# A nanobody against a Pseudomonas DUF2513 protein

Our target was a DUF2513 domain-containing protein from Pseudomonas. The site we will look at combined helical surface, an acidic loop and a stretch near the C-terminus, offering a binder both charged and hydrophobic partners.

The target sequence: MKRNTEFAVSLLLLLEQVEDAEGLARHQLKELVGQSKHASSLASEELWDALDYHLRLLESAGFVTITPSPEGMAHDDVELTWDGHDYLDVNRPSESFNLNVKWPS

The starting nanobody (VHH): QVQLVESGGGLVQAGGSLRLSCAASGSSVSLDMVGWYRQAPGKQRDFLAVILSKGGTLYADSVKGRFTISRDNAKNTAYLQMNSLKVEDTAVYYCAATDKRTLRLGYWGQGTQVTVSS

Nobody measured binding here; every structure and outcome came from computational prediction. Residues are numbered sequentially along each chain, without an antibody numbering scheme. A script chose the mutations, all in the nanobody, and each variant was built on and compared with the best design so far, which I will call the incumbent.

## CDR3 beside the target helix

We begin with R104E, which was predicted to be beneficial. In CDR3, the arginine had only grazed the target's Glu31, and the glutamate made similarly light contact with Lys30, Glu31 and Ser44. An acid may suit the neighborhood of that lysine better, although such faint contacts are thin evidence. R104E was carried forward.

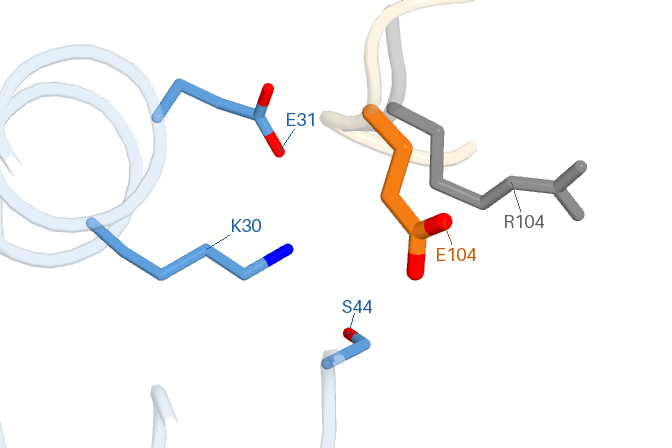
R104E beside target Lys30, Glu31 and Ser44, with the old side chain in gray, the new one in orange and target residues in blue. Only one of the repeated predictions is pictured each time, with dashes for its possible hydrogen bonds; a bond that most other predictions lack is treated as absent in the text.

## CDR2 and the acidic loop

G56R+A96V ranked far lower than the incumbent. Gly56 in CDR2 had lain lightly along target residues Val18 to Ala21. The arginine pressed against the target's Asp20, formed a salt bridge with Glu22 and hydrogen-bonded to the Gly23 backbone, while CDR3 position 96 met target Trp103 as either alanine or valine. Elsewhere, the binder gained hydrogen bonds but lost hydrophobic contacts with target Leu14, Leu24 and Leu32. That trade may have been costly, though we cannot assign it to either mutation.

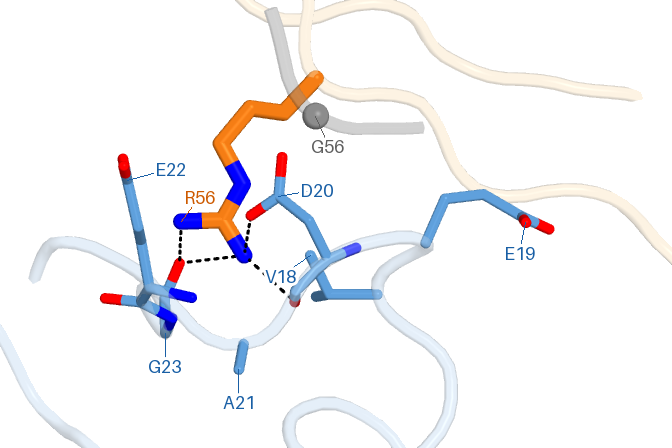
G56R with the target loop from Val18 to Gly23.

S28D+T57K was superior by the score. Position 57 in CDR2 kept its backbone hydrogen bond with target Glu19, and the lysine added a salt bridge to Asp20. Nearby, binder Tyr59 settled against target Glu19, and binder Leu58 exchanged target Leu14 for Val18. Position 28 in CDR1 had no persistent contact before or after, so the new charge pair is the likelier explanation, though it was not tested alone. Both mutations joined the incumbent.

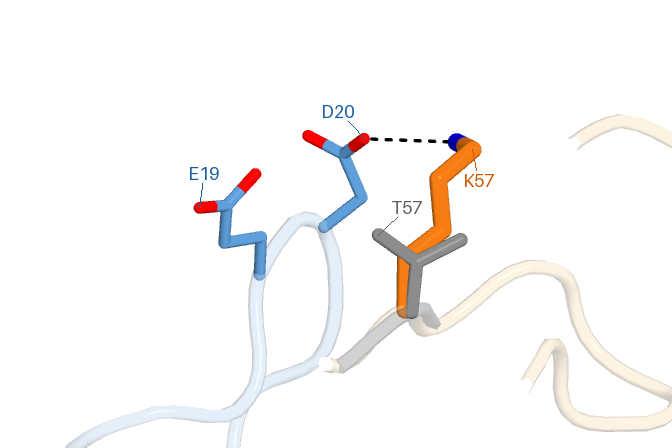
T57K alongside target Glu19 and Asp20.

## The hydrophobic patch under CDR2

The prediction for L52H+E104V was deleterious. The binder's Leu52 had rested on target Leu24 and Gln28, and histidine retained only Gln28. Valine at 104 brushed target Glu31, as glutamate had. Losing a leucine-to-leucine contact, the CDR3 acid or both may have outweighed new hydrogen bonds elsewhere.

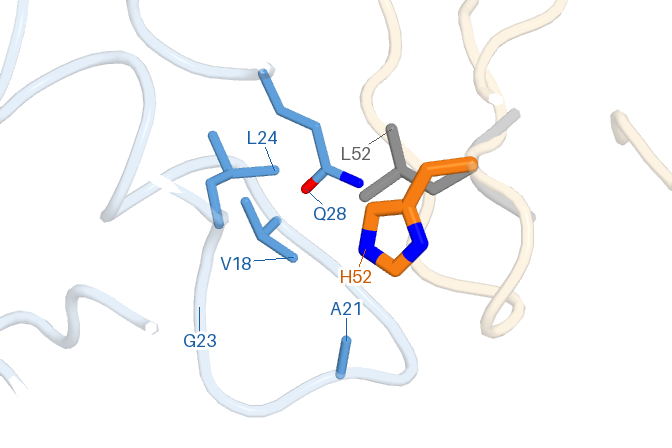
L52H among target Val18, Leu24 and Gln28.

With L52S+L58W, the design ranked much lower. Serine at 52 gave up target Leu24 and scarcely reached Gln28. Tryptophan at 58 kept the leucine's partners, target Gln17 and Val18, added Leu14 and Phe97, and hydrogen-bonded to the Leu14 backbone. Notice that more contacts did not make a better design. Perhaps serine left hydrophobic surface uncovered, or the indole was too bulky.

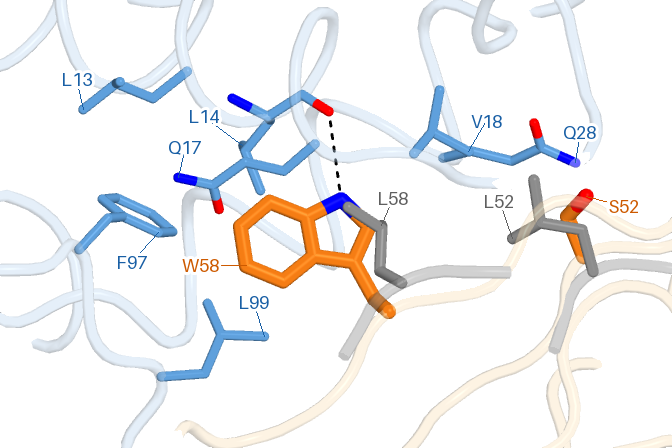
L52S+L58W with target Leu14, Gln17, Val18, Gln28 and Phe97.

L58F+E104R was markedly inferior by the score. Phenylalanine at 58 held on to target Gln17 but shifted from Val18 to Leu14, and the restored arginine at 104 found no stable partner. Undoing the beneficial R104E probably contributed, so the cost of the aromatic ring itself remained uncertain.

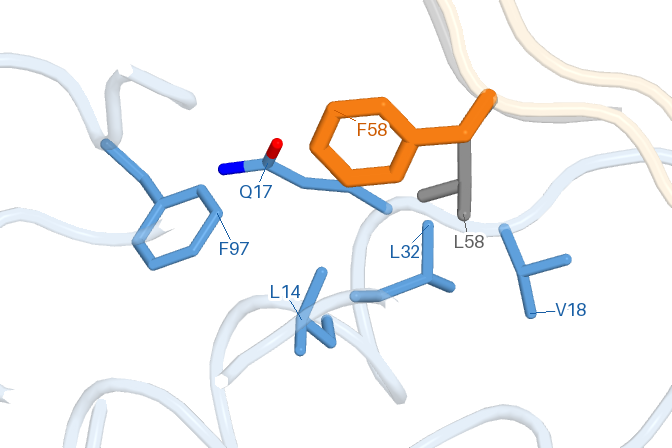
L58F near target Leu14, Gln17 and Val18.

## The CDR2 turn and the strand beyond it

G56D+Y59I was predicted to be strongly deleterious. Aspartate at 56 leaned on target Val18 and Ala21, bringing a negative charge to an already acidic loop. Isoleucine at 59 kept only a trace of the tyrosine's contact with target Glu19, and binder Leu58 lost target Val18. Charge repulsion, loss of glycine's flexibility and removal of the ring are all plausible causes.

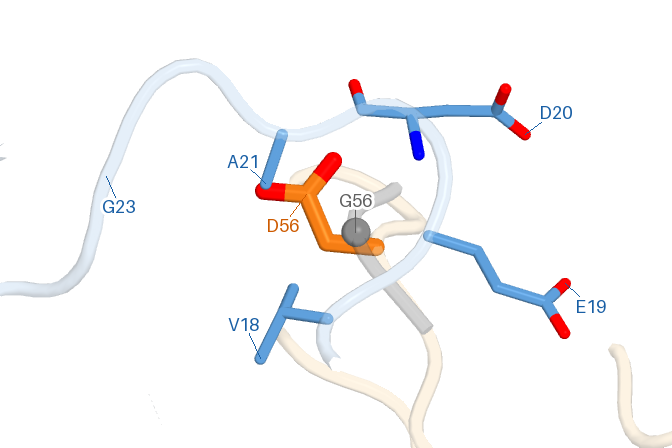
G56D against target Val18, Glu19, Asp20 and Ala21.

Next came G56R+L58P, which ranked far lower. Binder Gly56 had skirted the acidic loop and Leu58 had sat on target Gln17 and Val18, but the variant could not be placed reliably, so we have no new contacts to interpret. On general grounds, removing a glycine and introducing a proline so close together could distort CDR2.

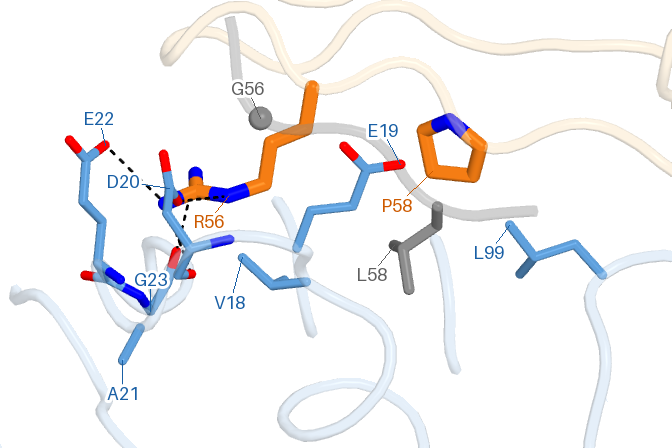
G56R+L58P with target residues Val18 to Gly23 and Leu99.

By the score, Y59E+A96G was greatly inferior. Binder Tyr59 had lain against target Glu19 and binder Ala96 against target Trp103, and neither replacement maintained a contact. The salt bridge from binder Lys57 to target Asp20 also disappeared. The acidic loop may have repelled the glutamate, while glycine removed a small hydrophobic support. Contacts gained by binder Leu105 and Trp108 evidently did not compensate.

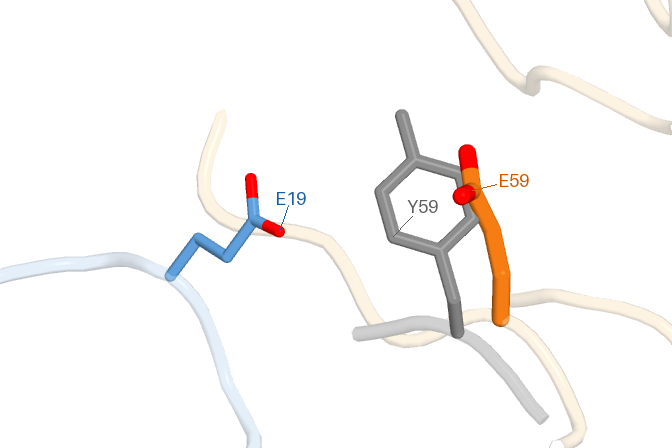
Y59E beside target Glu19.

## Between the helix and the loop

L105Y was predicted to be neutral, and the incumbent stayed. The CDR3 leucine had only skimmed target Glu31, whereas the tyrosine lay against it and made a hydrogen bond through its own backbone. Binder Glu104 also gained a salt bridge with target Lys30. The contacts do not explain why these additions brought no advantage.

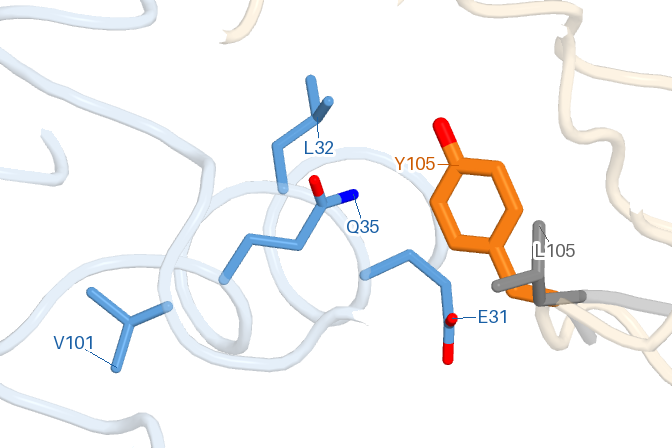
L105Y with target Glu31, Leu32, Gln35 and Val101.

Back in CDR2, G55V+L58I ranked lower. Glycine at 55 had made glancing contact with target Glu19 and Asp20, and valine bore directly on Asp20. Isoleucine at 58 kept target Gln17 and Val18. Farther away, binder Tyr37 lost target Trp103, and binder Glu104 paired with target Lys30 while approaching the like charge of Glu31. A branched residue may fit the turn poorly, but the two mutations were not separated.

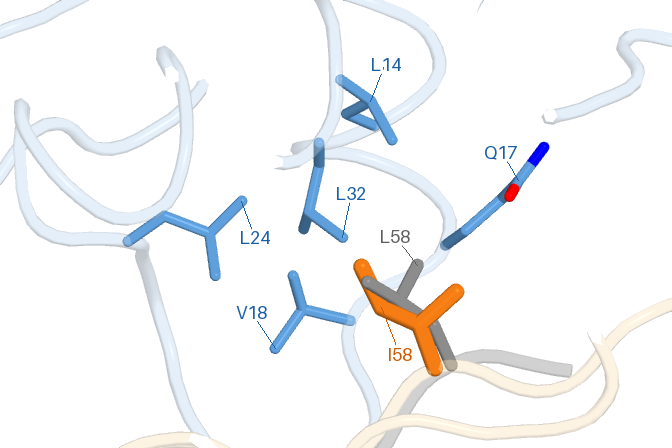
L58I surrounded by target Leu14, Gln17, Val18, Leu24 and Leu32.

M33F+E104R came out far inferior by the score. In CDR1, phenylalanine covered target Gln28 and Glu31 just as methionine had, and position 104 stayed in marginal contact with Glu31. These contacts do not account for the drop. Our earlier comparison at 104 casts suspicion on the arginine, without showing that it caused the whole loss.

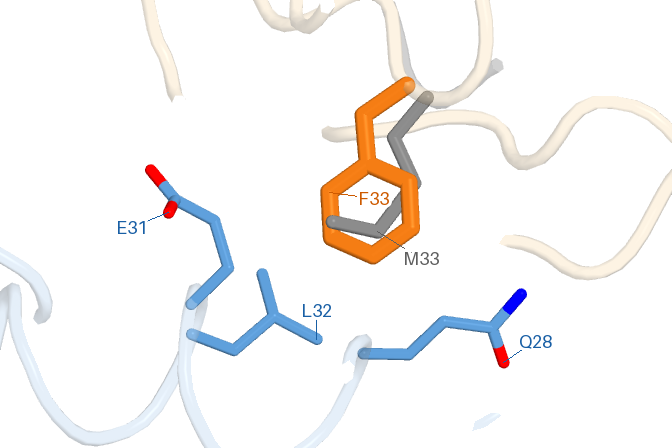
M33F facing target Gln28, Glu31 and Leu32.

## The histidine pair

On its own, L103D was predicted to be deleterious. This CDR3 leucine had spanned target His27 and His75, while aspartate reached only His27. Even with a new hydrogen bond from binder Asp32 to target His27, a short, charged side chain seemed a poor substitute for a nonpolar one covering both rings.

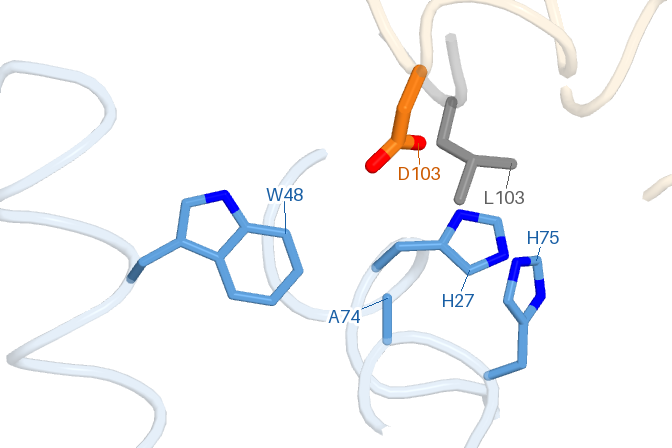
L103D with target His27, Trp48, Ala74 and His75.

## Positions 52 and 55 in CDR2

L52F ranked about level with the incumbent and was not kept. Phenylalanine preserved the leucine's contacts with target Leu24 and Gln28 and extended to Leu32, while binder Leu58 moved from target Val18 to Leu14. Recall that histidine and serine both lost Leu24, in paired variants that ranked lower. Together, these results suggest that hydrophobic character mattered here more than extra size.

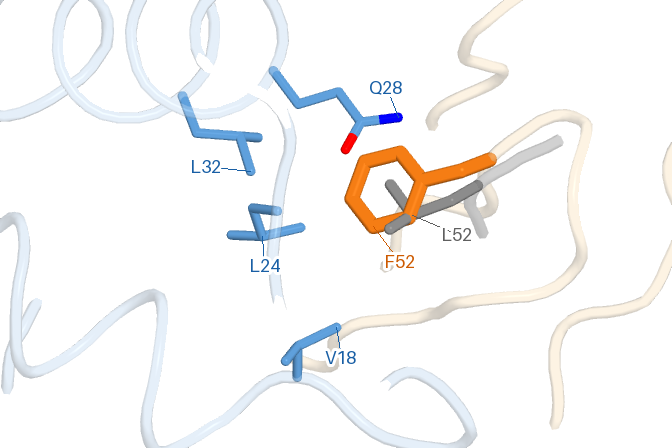
L52F amid target Val18, Leu24, Gln28 and Leu32.

For G55Y, the predicted effect was strongly deleterious. Where glycine had hardly met the acidic loop, tyrosine pushed against target Asp20. Binder Lys57 lost its salt bridge to that aspartate and binder Leu58 lost target Val18, although binder Glu104 gained a bridge to target Lys30. This single mutation suggests, in keeping with the valine variant, that the turn had little tolerance for a bulky side chain.

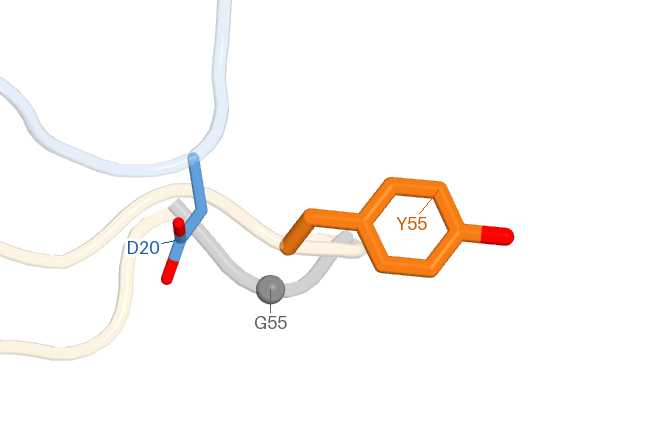
G55Y next to target Asp20.

## CDR1 and CDR3 around the target's Glu31

M33F+T98E ranked higher and became the incumbent. Phenylalanine again kept methionine's partners, target Gln28 and Glu31. In CDR3, Thr98 had rested against target Glu31, whereas glutamate only just reached His27.

Contacts also changed at a distance. Framework Gln44 met target Asn100, framework Arg45 formed a backbone hydrogen bond with target Val101, and binder Leu52 took over target Val18 from Leu58. Binder Tyr37 and Tyr94 lost contact with target Trp103. The nanobody may have settled into a better position overall, but neither mutation can take the credit alone. We can say that M33F fared very differently depending on its companion.

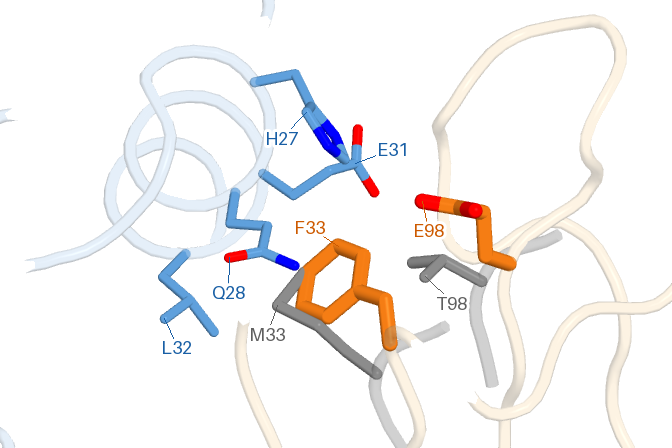
M33F+T98E with target His27, Gln28, Glu31 and Leu32.

## The whole interface

The best design overall carried S28D+M33F+T57K+T98E+R104E. It ranked far higher than the starting nanobody, and its interface was predicted with confidence.

Its sequence: QVQLVESGGGLVQAGGSLRLSCAASGSDVSLDFVGWYRQAPGKQRDFLAVILSKGGKLYADSVKGRFTISRDNAKNTAYLQMNSLKVEDTAVYYCAAEDKRTLELGYWGQGTQVTVSS

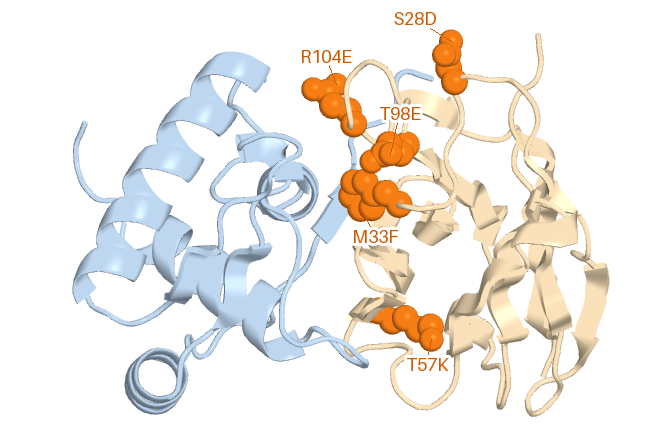
The final complex, with the target in pale blue, the binder in pale orange and the side chains that differ from the start as orange spheres.

So what did this target want from a binder? At the acidic loop, the predictions favored a CDR2 with lysine at 57, pairing with target Asp20 while its backbone bonded to Glu19, and with Tyr59 resting on that same glutamate. They favored keeping glycine at binder position 55 and probably at 56, which was only changed alongside other mutations. Over the hydrophobic patch, leucine or phenylalanine served at binder position 52, and no variant replacing Leu58 improved on it.

Along the helix, the favored design set Phe33 against target Gln28 and Glu31, and nonpolar Leu103 across target His27 and His75. Its acidic Glu104 paired with target Lys30 and hydrogen-bonded to Ser44, despite the nearby Glu31. Binder Ser53 bonded to target Gln28, binder Lys54 to target Asp77, and binder Tyr37 to target Gln35, while framework Gln44, Arg45, Phe47 and Trp108 held the target stretch from Leu99 to Trp103. Those supporting positions were never mutated, so their preferences remained untested.

The predictions argued against bulk in the binder's glycine turn, aspartate at 103 and arginine at 104. On the weaker evidence of paired mutations, they also discouraged polar residues at 52, aromatics or proline at 58, and replacing Tyr59 or Ala96. Above all, they favored preserving the existing hydrophobic contacts and charge pairs over simply adding new contacts.